# Designing a minibinder for a helix-turn-helix transcriptional regulator

The target is a helix-turn-helix transcriptional regulator: MPGLPAWADEDTPVFVISIAAEFSGMHAQTLRSYDRIGLVRPGRASGGGRRYSVRDIALLREVQRLSQEEGVNLAGIKRIIELEREVDQLTDRLAEVTDELARSKARVQTLTEQRSGGRDDLLPVRRTQSVVVWQPGRRSVEPTERPPDDDGAQ

The starting binder is: SDNEERLAEAERLLARGNPDDYDDILDALEDIVESMAEEGMLSDLLRAALELVIRMAREKLEEIKKNGGSGSAIRMVREYITMLIDFIRRKLAQ

Here is the predicted structure of the unmutated complex.
């Protein structure tokens, strides 16, 4: 397929402004204005021309919807987009922290099983296999087999 | 026209909200793009752009089939399909 790289993904800025205008249903001049005010900022080719990704075009379509269907002014649209990015960042960070917690709990469980297997064990020890994901309003620490006191009184 | 009927069917399937229909929708959209290109309605560059978006949608849908679909991944495929439908509708209205 001439003109567009096969390796491109949704974040690869491959579309010239005329194509982005066609896909978004907007005039190219509007796209230039949105770039200048920082509302939707495409990539640039080596020659300086604007290049839009599929994600940029989806953002343009959301801007149009908010403006035309919901009557939000451009300042409000810009704020909504900023907030959506912040939510995405927090969601990504939450996923990272959740993964770290799960790995840490698995390591603690492994170490607890090694200690139980090597100490005073005359009978099989019941293993606690819970992975606790922090949730607002929930207090849950899956008990281990013996009373820990690392965090003070329990 | 045949393309208008195909598009209307794709729109009906999308409105059902069932991701199991997305392969059929993409097949229909691909057929429409091919037909529009044969009729001279699309520049080479515009045709390539449409085919790229269809490819991206299929690749994402394949990921969903292999790894399980998150709501956000399914929503991304729906956005690609909506983008294609809206463009085709505008082009056919010209």
């Amino acid at each position: 397929m001439p003109g567009l790289p096969a390796w491109a993904d949704e974040d690869t800025p491959v579309f010239v402004i005329s194509i982005a205008a066609e896909f978004s249903g907007m005039h190219a001049q509007t796209l230039r204005s949105y770039d200048r005010i920082g509302l939707v900022r495409p990539g640039r080719a080596s020659g300086g021309g604007r290049r839009y990704s599929v994600r940029d075009i989806a953002l343009l379509r959301e801007v149009q919807r908010l403006s035309q269907e919901e009557g939000v002014n451009l300042a409000g649209i810009k704020r909504i987009i900023e907030l959506e990015r912040e939510v995405d960042q927090l969601t990504d960070r939450l996923a990272e922290v959740t993964d770290e917690l799960a790995r840490s709990k698995a390591r603690v469980q492994t170490l607890t099983e090694q200690r139980s297997g090597g100490r005073d064990d005359l009978l099989p020890v019941r293993r606690t296999q819970s992975v606790v994901v922090w949730q607002p309003g929930r207090r849950s620490v899956e008990p281990t087999e013996r009373p820990p006191d690392d965090d003070g009184a329990q | 026209s045949d393309n208008e009927e195909r598009l209307a069917e794709a729109e009906r399937l999308l409105a059902r909200g069932n991701p199991d229909d997305y392969d059929d929708i993409l097949d229909a959209l691909e057929d429409i793009v091919e037909s529009m290109a044969e009729e001279g309605m699309l520049s080479d560059l515009l045709r390539a752009a449409l085919e790229l978006v269809i490819r991206m949608a299929r690749e994402k849908l394949e990921e969903i089939k292999k790894n399980g679909g998150s709501g956000s991944a399914i929503r991304m495929v729906r956005e690609y399909i909506t983008m294609l439908i809206d463009f085709i509708r505008r082009k056919l209205a010209q």

All structures and outcomes here are predictions from modelled complexes, and none is measured.

## Helices 3 and 4 of the binder

What does M76N+M83L, on helix 4, do to the starting design? The modelled interaction gets weaker. N76 hydrogen-bonds to the target's E10, where methionine packed. M83 lay across target residues V54, I57, A58 and R61, whereas L83 meets only the target's F23. Branched leucine may lack the reach for that patch, though neither mutation is tested alone. The starting design remains the parent, the best so far, on which the next step builds.

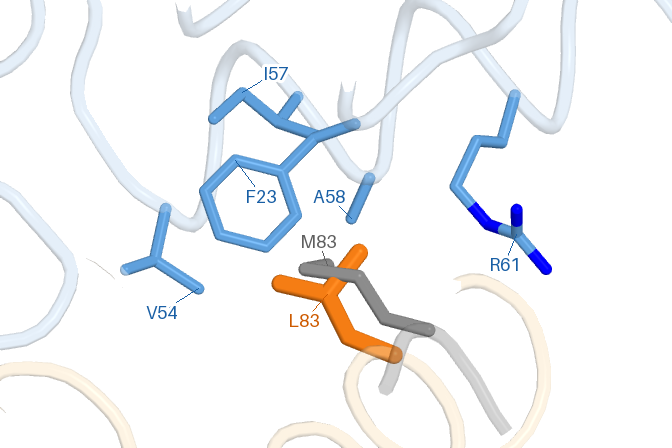
M83L, with the old side chain gray, the new one orange, and target residues F23, V54, I57, A58 and R61 blue. These views use one predicted model apiece and draw its polar contacts as dashes; some don't hold up in repeat predictions, and the text doesn't count them.

How does the binder respond to L52A+V53S+Y80S? It ranks far lower, and the variant cannot be placed reliably on the target. In the parent, L52 rests against the target's L4 and F15, V53 against its F23, and Y80 against its V54. Shrinking all three probably removes too much nonpolar surface.

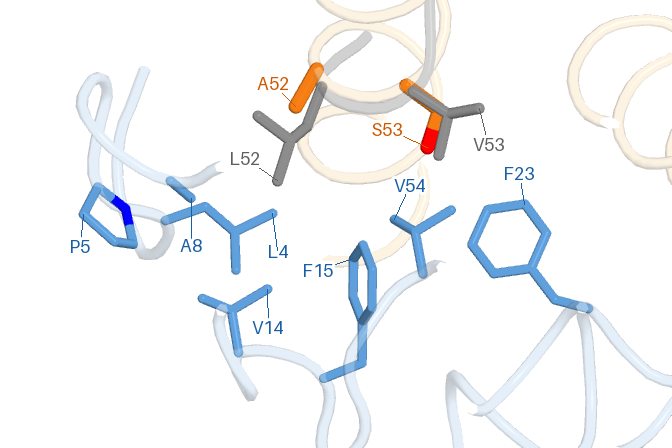
L52A and V53S, overlaid on the parent's pose, near target residues L4, F15, F23 and V54.

What comes of T82E+M83S, at neighboring positions in helix 4? Binding is predicted to weaken greatly, with no dependable binding geometry. T82 only grazes the target's R61, so the likelier cause is at 83, where a small polar serine could hardly cover the patch around the target's V54 and I57.

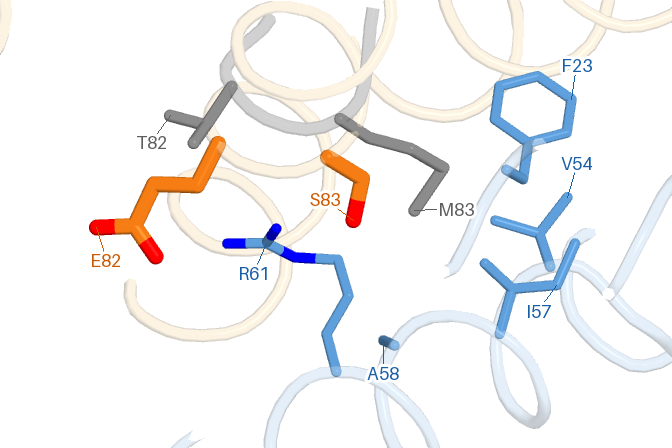
T82E+M83S with target residues F23, V54, I57, A58 and R61.

Where does M56K+Y80F+F87Y rank? Far below the parent. K56 stays against the target's A8 and D9 and hydrogen-bonds to the A8 backbone, but gives up the target's V54. F80 adds contact with the target's E10, and Y87 keeps phenylalanine's partners, while the binder's E79 loses its salt bridge to the target's R61. Burying a charge at 56 or a hydroxyl at 87 may cost more than the new contacts repay.

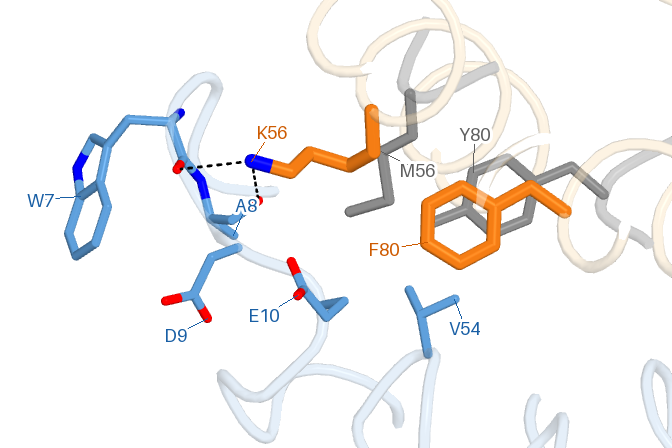
M56K and Y80F among target residues A8, D9, E10 and V54.

What happens when Y80H+R90H puts two histidines into helix 4? The modelled interface deteriorates. H80 still touches the target's V54, but H90 finds no lasting partner. Arginine reached the target's G25 and hydrogen-bonded to the backbone of its E22 and F23, near the end of a helix. Histidine is probably too short to do the same.

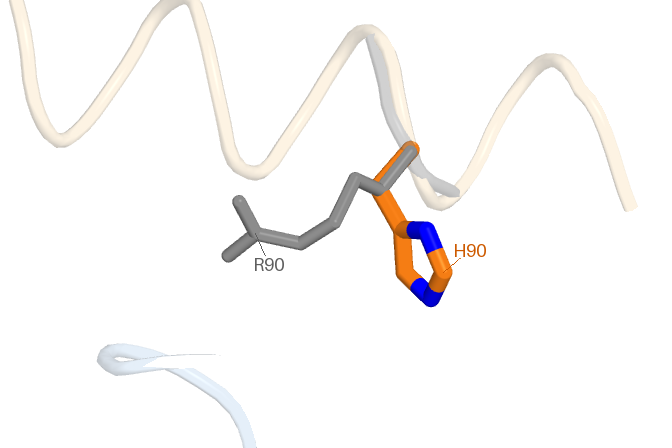
R90H, with the parent superimposed on the variant's pose.

How does Y80W+M83D+F87Y fare? The modelled interaction becomes much weaker, and no trustworthy pose emerges. All three original residues lay against the target, around its V54 and F23. Aspartate at 83 would bring a short, charged side chain to a largely nonpolar patch, a plausible penalty, although the larger aromatics may contribute.

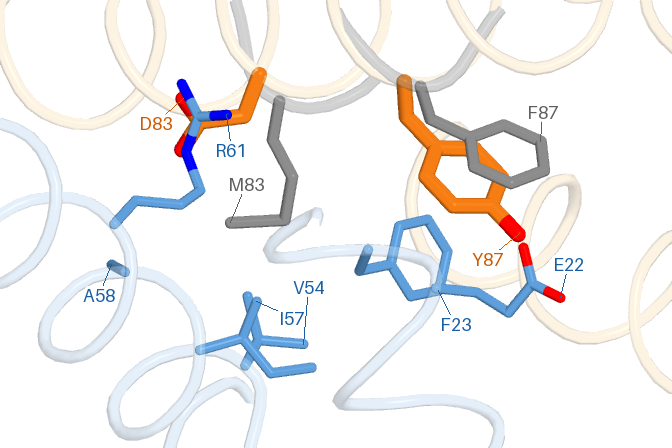
M83D and F87Y, placed on the parent's pose, with target residues including E22, F23, V54 and I57.

What is the effect of E79A+R90P? It is predicted to weaken binding. A79 loses glutamate's contact with the target's A58 and salt bridge to its R61. P90 loses the hydrogen bonds to the target's backbone, and proline may also distort helix 4. Both replacements of R90 thus accompany a setback, which suggests that those bonds matter.

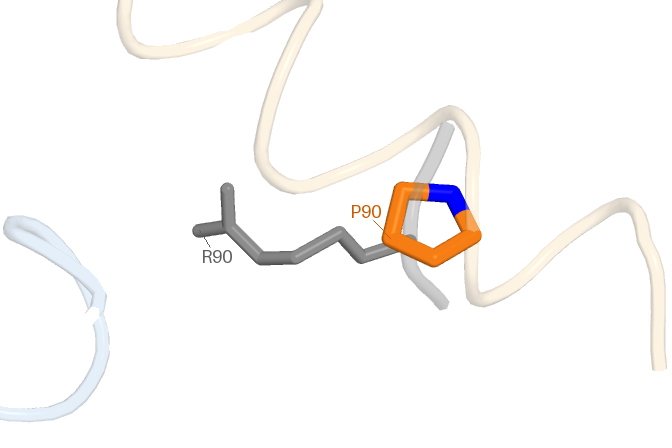
R90P, with the parent aligned to the variant's pose.

How does L52R+Y80F+M83L compare with the parent? It ranks lower. The binder shifts, and R52 lies against the target's V14 instead of its L4 and F15. F80 gains the target's E10, while L83 touches target residues F23 and V54 but leaves I57, A58 and R61. Leucine again appears to cover this patch less well than methionine.

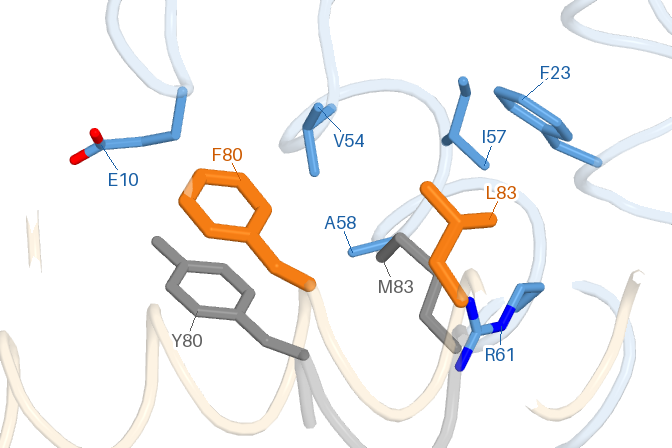
M83L and Y80F beside target residues E10, F23, V54, I57, A58 and R61.

What about the three charges introduced by L45E+L52R+Y80K? The modelled interaction gets much stronger, and this variant becomes the parent. K80 keeps contact with the target's V54 and adds a salt bridge to its E10. E45 still rests on the target's I19, and R52 lies along its V14 and F15. Long charged side chains can pack with their carbon stems while their tips reach water or an opposite charge. That may explain the gain, but no single mutation can be credited.

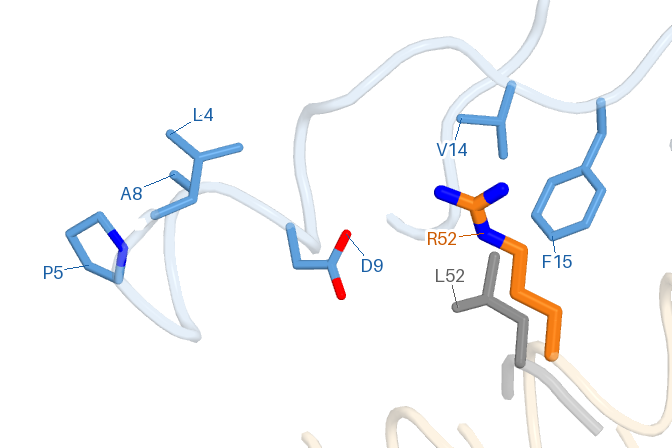
L52R near target residues L4, D9, V14 and F15.

## The target's I19 and F23 patch and its surroundings

What does D24K+L46E do to this parent? The modelled interface improves, and both mutations are carried forward. Position 24, in helix 2, has no stable contact with the target before or after. E46 keeps leucine's contact with the target's I19 but sits close to its similarly charged E22, so the local contacts do not explain the gain. It may be indirect: the binder's R52 now forms a salt bridge with the target's D9, and M83 picks up the target's V54 and A58, although K80 leaves V54.

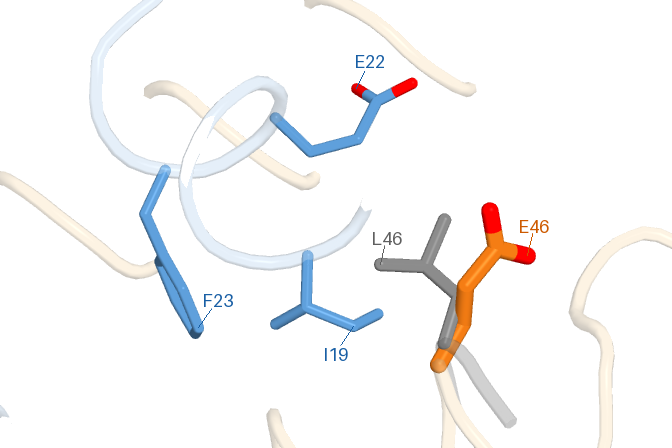
L46E beside target residues I19, E22 and F23.

What follows from M56R+K60W+M83E? Predicted binding weakens sharply. The binder adopts a different pose, in which none of the new residues holds a contact. K60 had no steady partner in the parent, but both methionines lay against the target's V54, and M83 also against its F23 and I57. Charging both probably disrupts the nonpolar center of the interface.

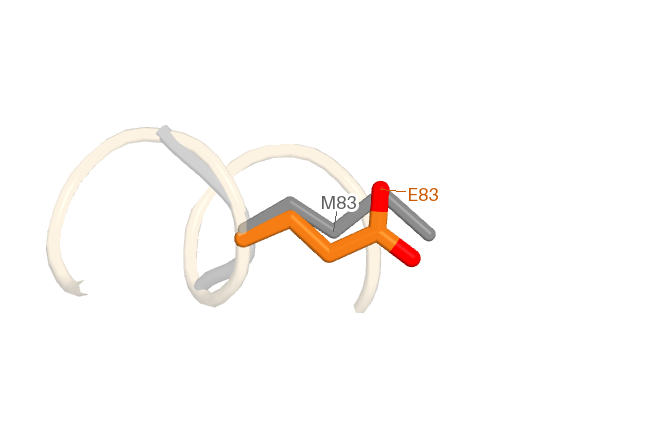
M83E, with the parent overlaid on the variant's pose.

How does A49Q+F87Y turn out? It ranks much lower. A49 nestles among the target's F15, I19 and F23, whereas Q49 loses F23, and the binder's E46 comes off I19. Y87 retains the target's E22 and F23. Glutamine may be too large for the niche, but every variant carrying F87Y has ranked far lower, so the added hydroxyl is also suspect.

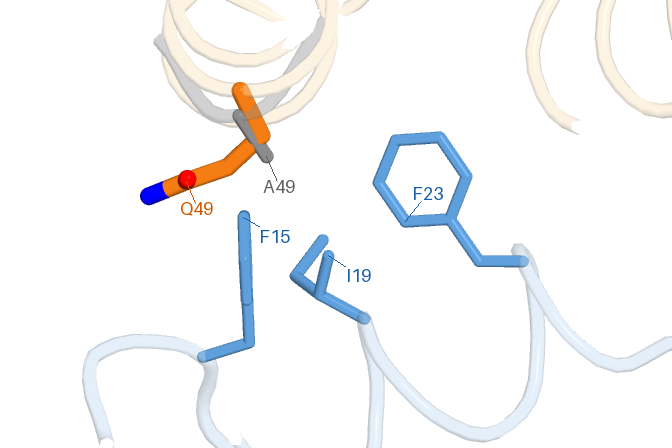
A49Q among target residues F15, I19 and F23.

What does the combination R52M+T82G+F87K yield? The modelled interface deteriorates badly. M52 keeps the target's F15 but loses its D9 and V14, and position 82 remains marginal. K87 forms a salt bridge with the target's E22 and still touches its F23, yet the pose shifts and binder residues E45, E46 and A49 all leave the target's I19. Lysine may be a poor substitute for the aromatic ring, and glycine may loosen helix 4.

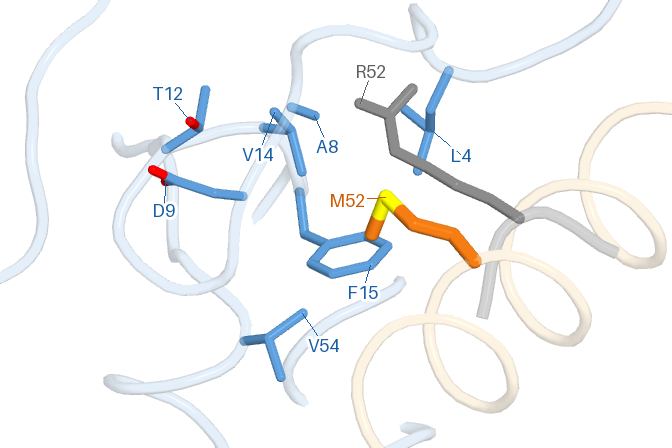
R52M with target residues including D9, V14 and F15.

## Helix 3 and the target's N-terminal region

Where does M56H+E63K+N67I, all in helix 3, leave the design? With a much weaker modelled interaction. Positions 63 and 67 have no lasting target contact in either design. H56 hydrogen-bonds to the target's D9 but loses its E10 and V54, which also lose contact with the binder's M76 and M83, respectively. As with lysine at 56, a polar bond seems not to replace methionine's packing, though the other mutations could act indirectly.

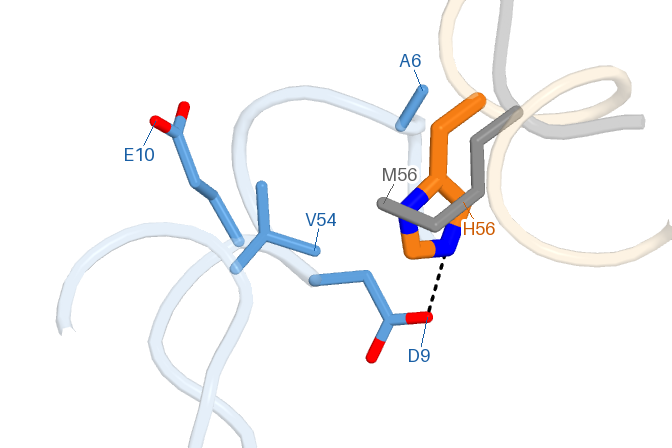
M56H near target residues A6, D9, E10 and V54.

What is the outcome of R52Q+T82A? The ranking is about the same, and the parent is kept. Q52 holds the target's F15 but gives up its V14 and the D9 salt bridge, while A82, like threonine, only brushes the target's R61. The bridge looks dispensable, although new polar contacts from the binder's S72 and R75 to the target's D92 and D88 may compensate.

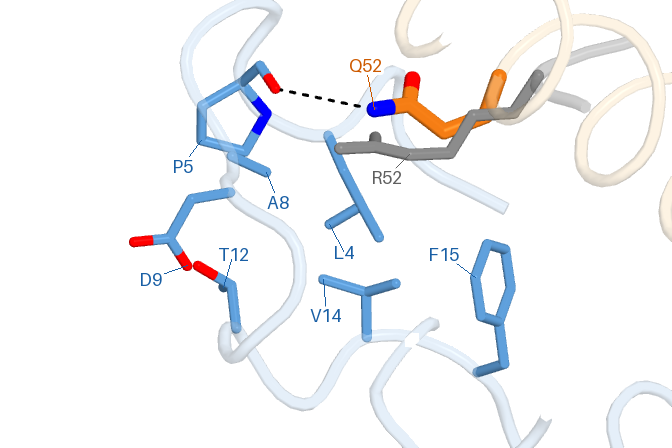
R52Q beside target residues D9, T12, V14 and F15.

What happens when E45L+R52L restores two starting residues? Predicted binding hardly changes, so the parent stays. L45 touches the target's I19, as glutamate did. L52 keeps the target's F15 and trades its D9 and V14 for L4 and A8, while the binder's R55 hydrogen-bonds to the target's backbone at A6 and A8. The two arrangements seem comparable, hinting that the charges at 45 and 52 are not essential in this parent.

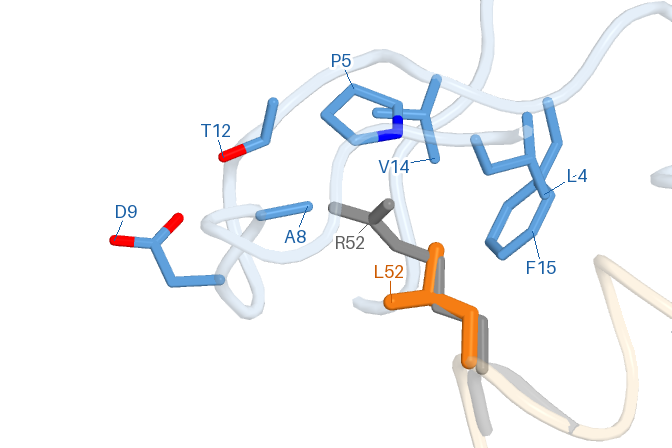
R52L among target residues L4, A8, D9, V14 and F15.

How does R52L+M76N+K80Q compare? It ranks roughly level with the parent and is not adopted. L52 again meets the target's L4, A8 and F15. N76 scarcely reaches the target's E10, and Q80 exchanges the E10 salt bridge for contact with the target's V54. Added packing, including the binder's V53 against the target's F15, may offset the losses, so the lysine bridge is not indispensable either.

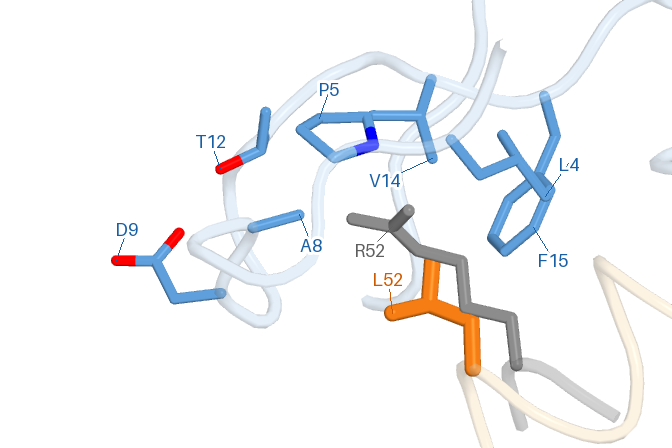
R52L with nearby target residues L4, A8, D9 and F15.

What does E46L+R52L+T82S do? The modelled interaction stays about as strong, and the parent is retained. The pose shifts: L46 keeps the target's I19 without placing a like charge near its E22, L52 touches only the target's F15, and S82 hydrogen-bonds to the target's R61. Meanwhile the binder's M83 loses the target's V54 and A58. These gains and losses may cancel.

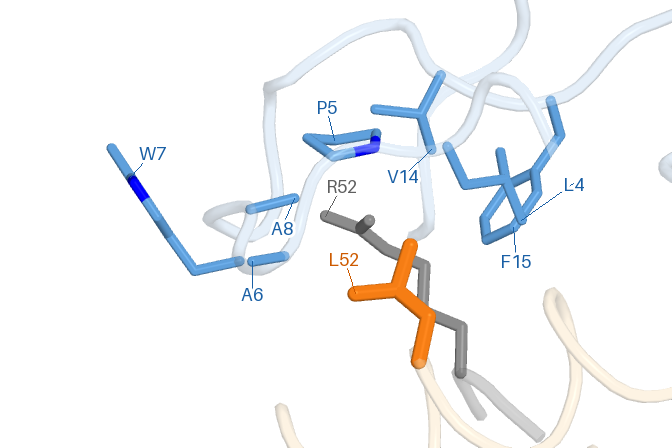
R52L near target residues L4, A6, A8, V14 and F15.

## The whole interface

The best design overall carries D24K+L45E+L46E+L52R+Y80K. It ranks far higher than the start, and its interface is predicted with confidence.

Its sequence is: SDNEERLAEAERLLARGNPDDYDKILDALEDIVESMAEEGMLSDEERAALERVIRMAREKLEEIKKNGGSGSAIRMVREKITMLIDFIRRKLAQ

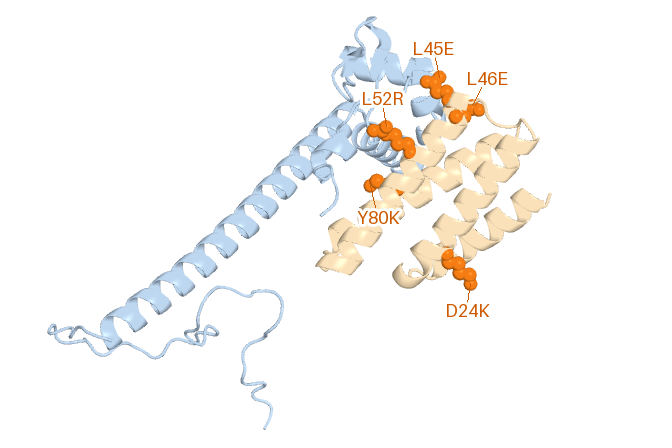
The final complex, with the target pale blue, the binder pale orange, and side chains that differ from the start as orange spheres.

What does this target want from a binder? Every step combines mutations, so single-position preferences are inferences. The predictions favor a nonpolar center on binder helices 3 and 4. Flexible methionines at 56 and 83 cover the patch around the target's V54, while a small alanine at 49 and phenylalanine at 87 join the binder's L50 and V53 around the target's F23. At the edge, they favor a long arginine at 90 that reaches the target's backbone, and the binder's D86, never varied, pairs with the target's R61.

The rim is more tolerant. The best design has glutamates at 45 and 46, arginine at 52 and lysine at 80, the last two facing the target's acidic D9 and E10. Yet leucine at 45, 46 or 52 and glutamine at 52 or 80 rank similarly in the combinations tried on it. The predictions disfavor polar or charged residues at 56 and 83, leucine at 83, a larger residue at 49, tyrosine or lysine at 87, loss of R90, and shrinking 52, 53 and 80 together.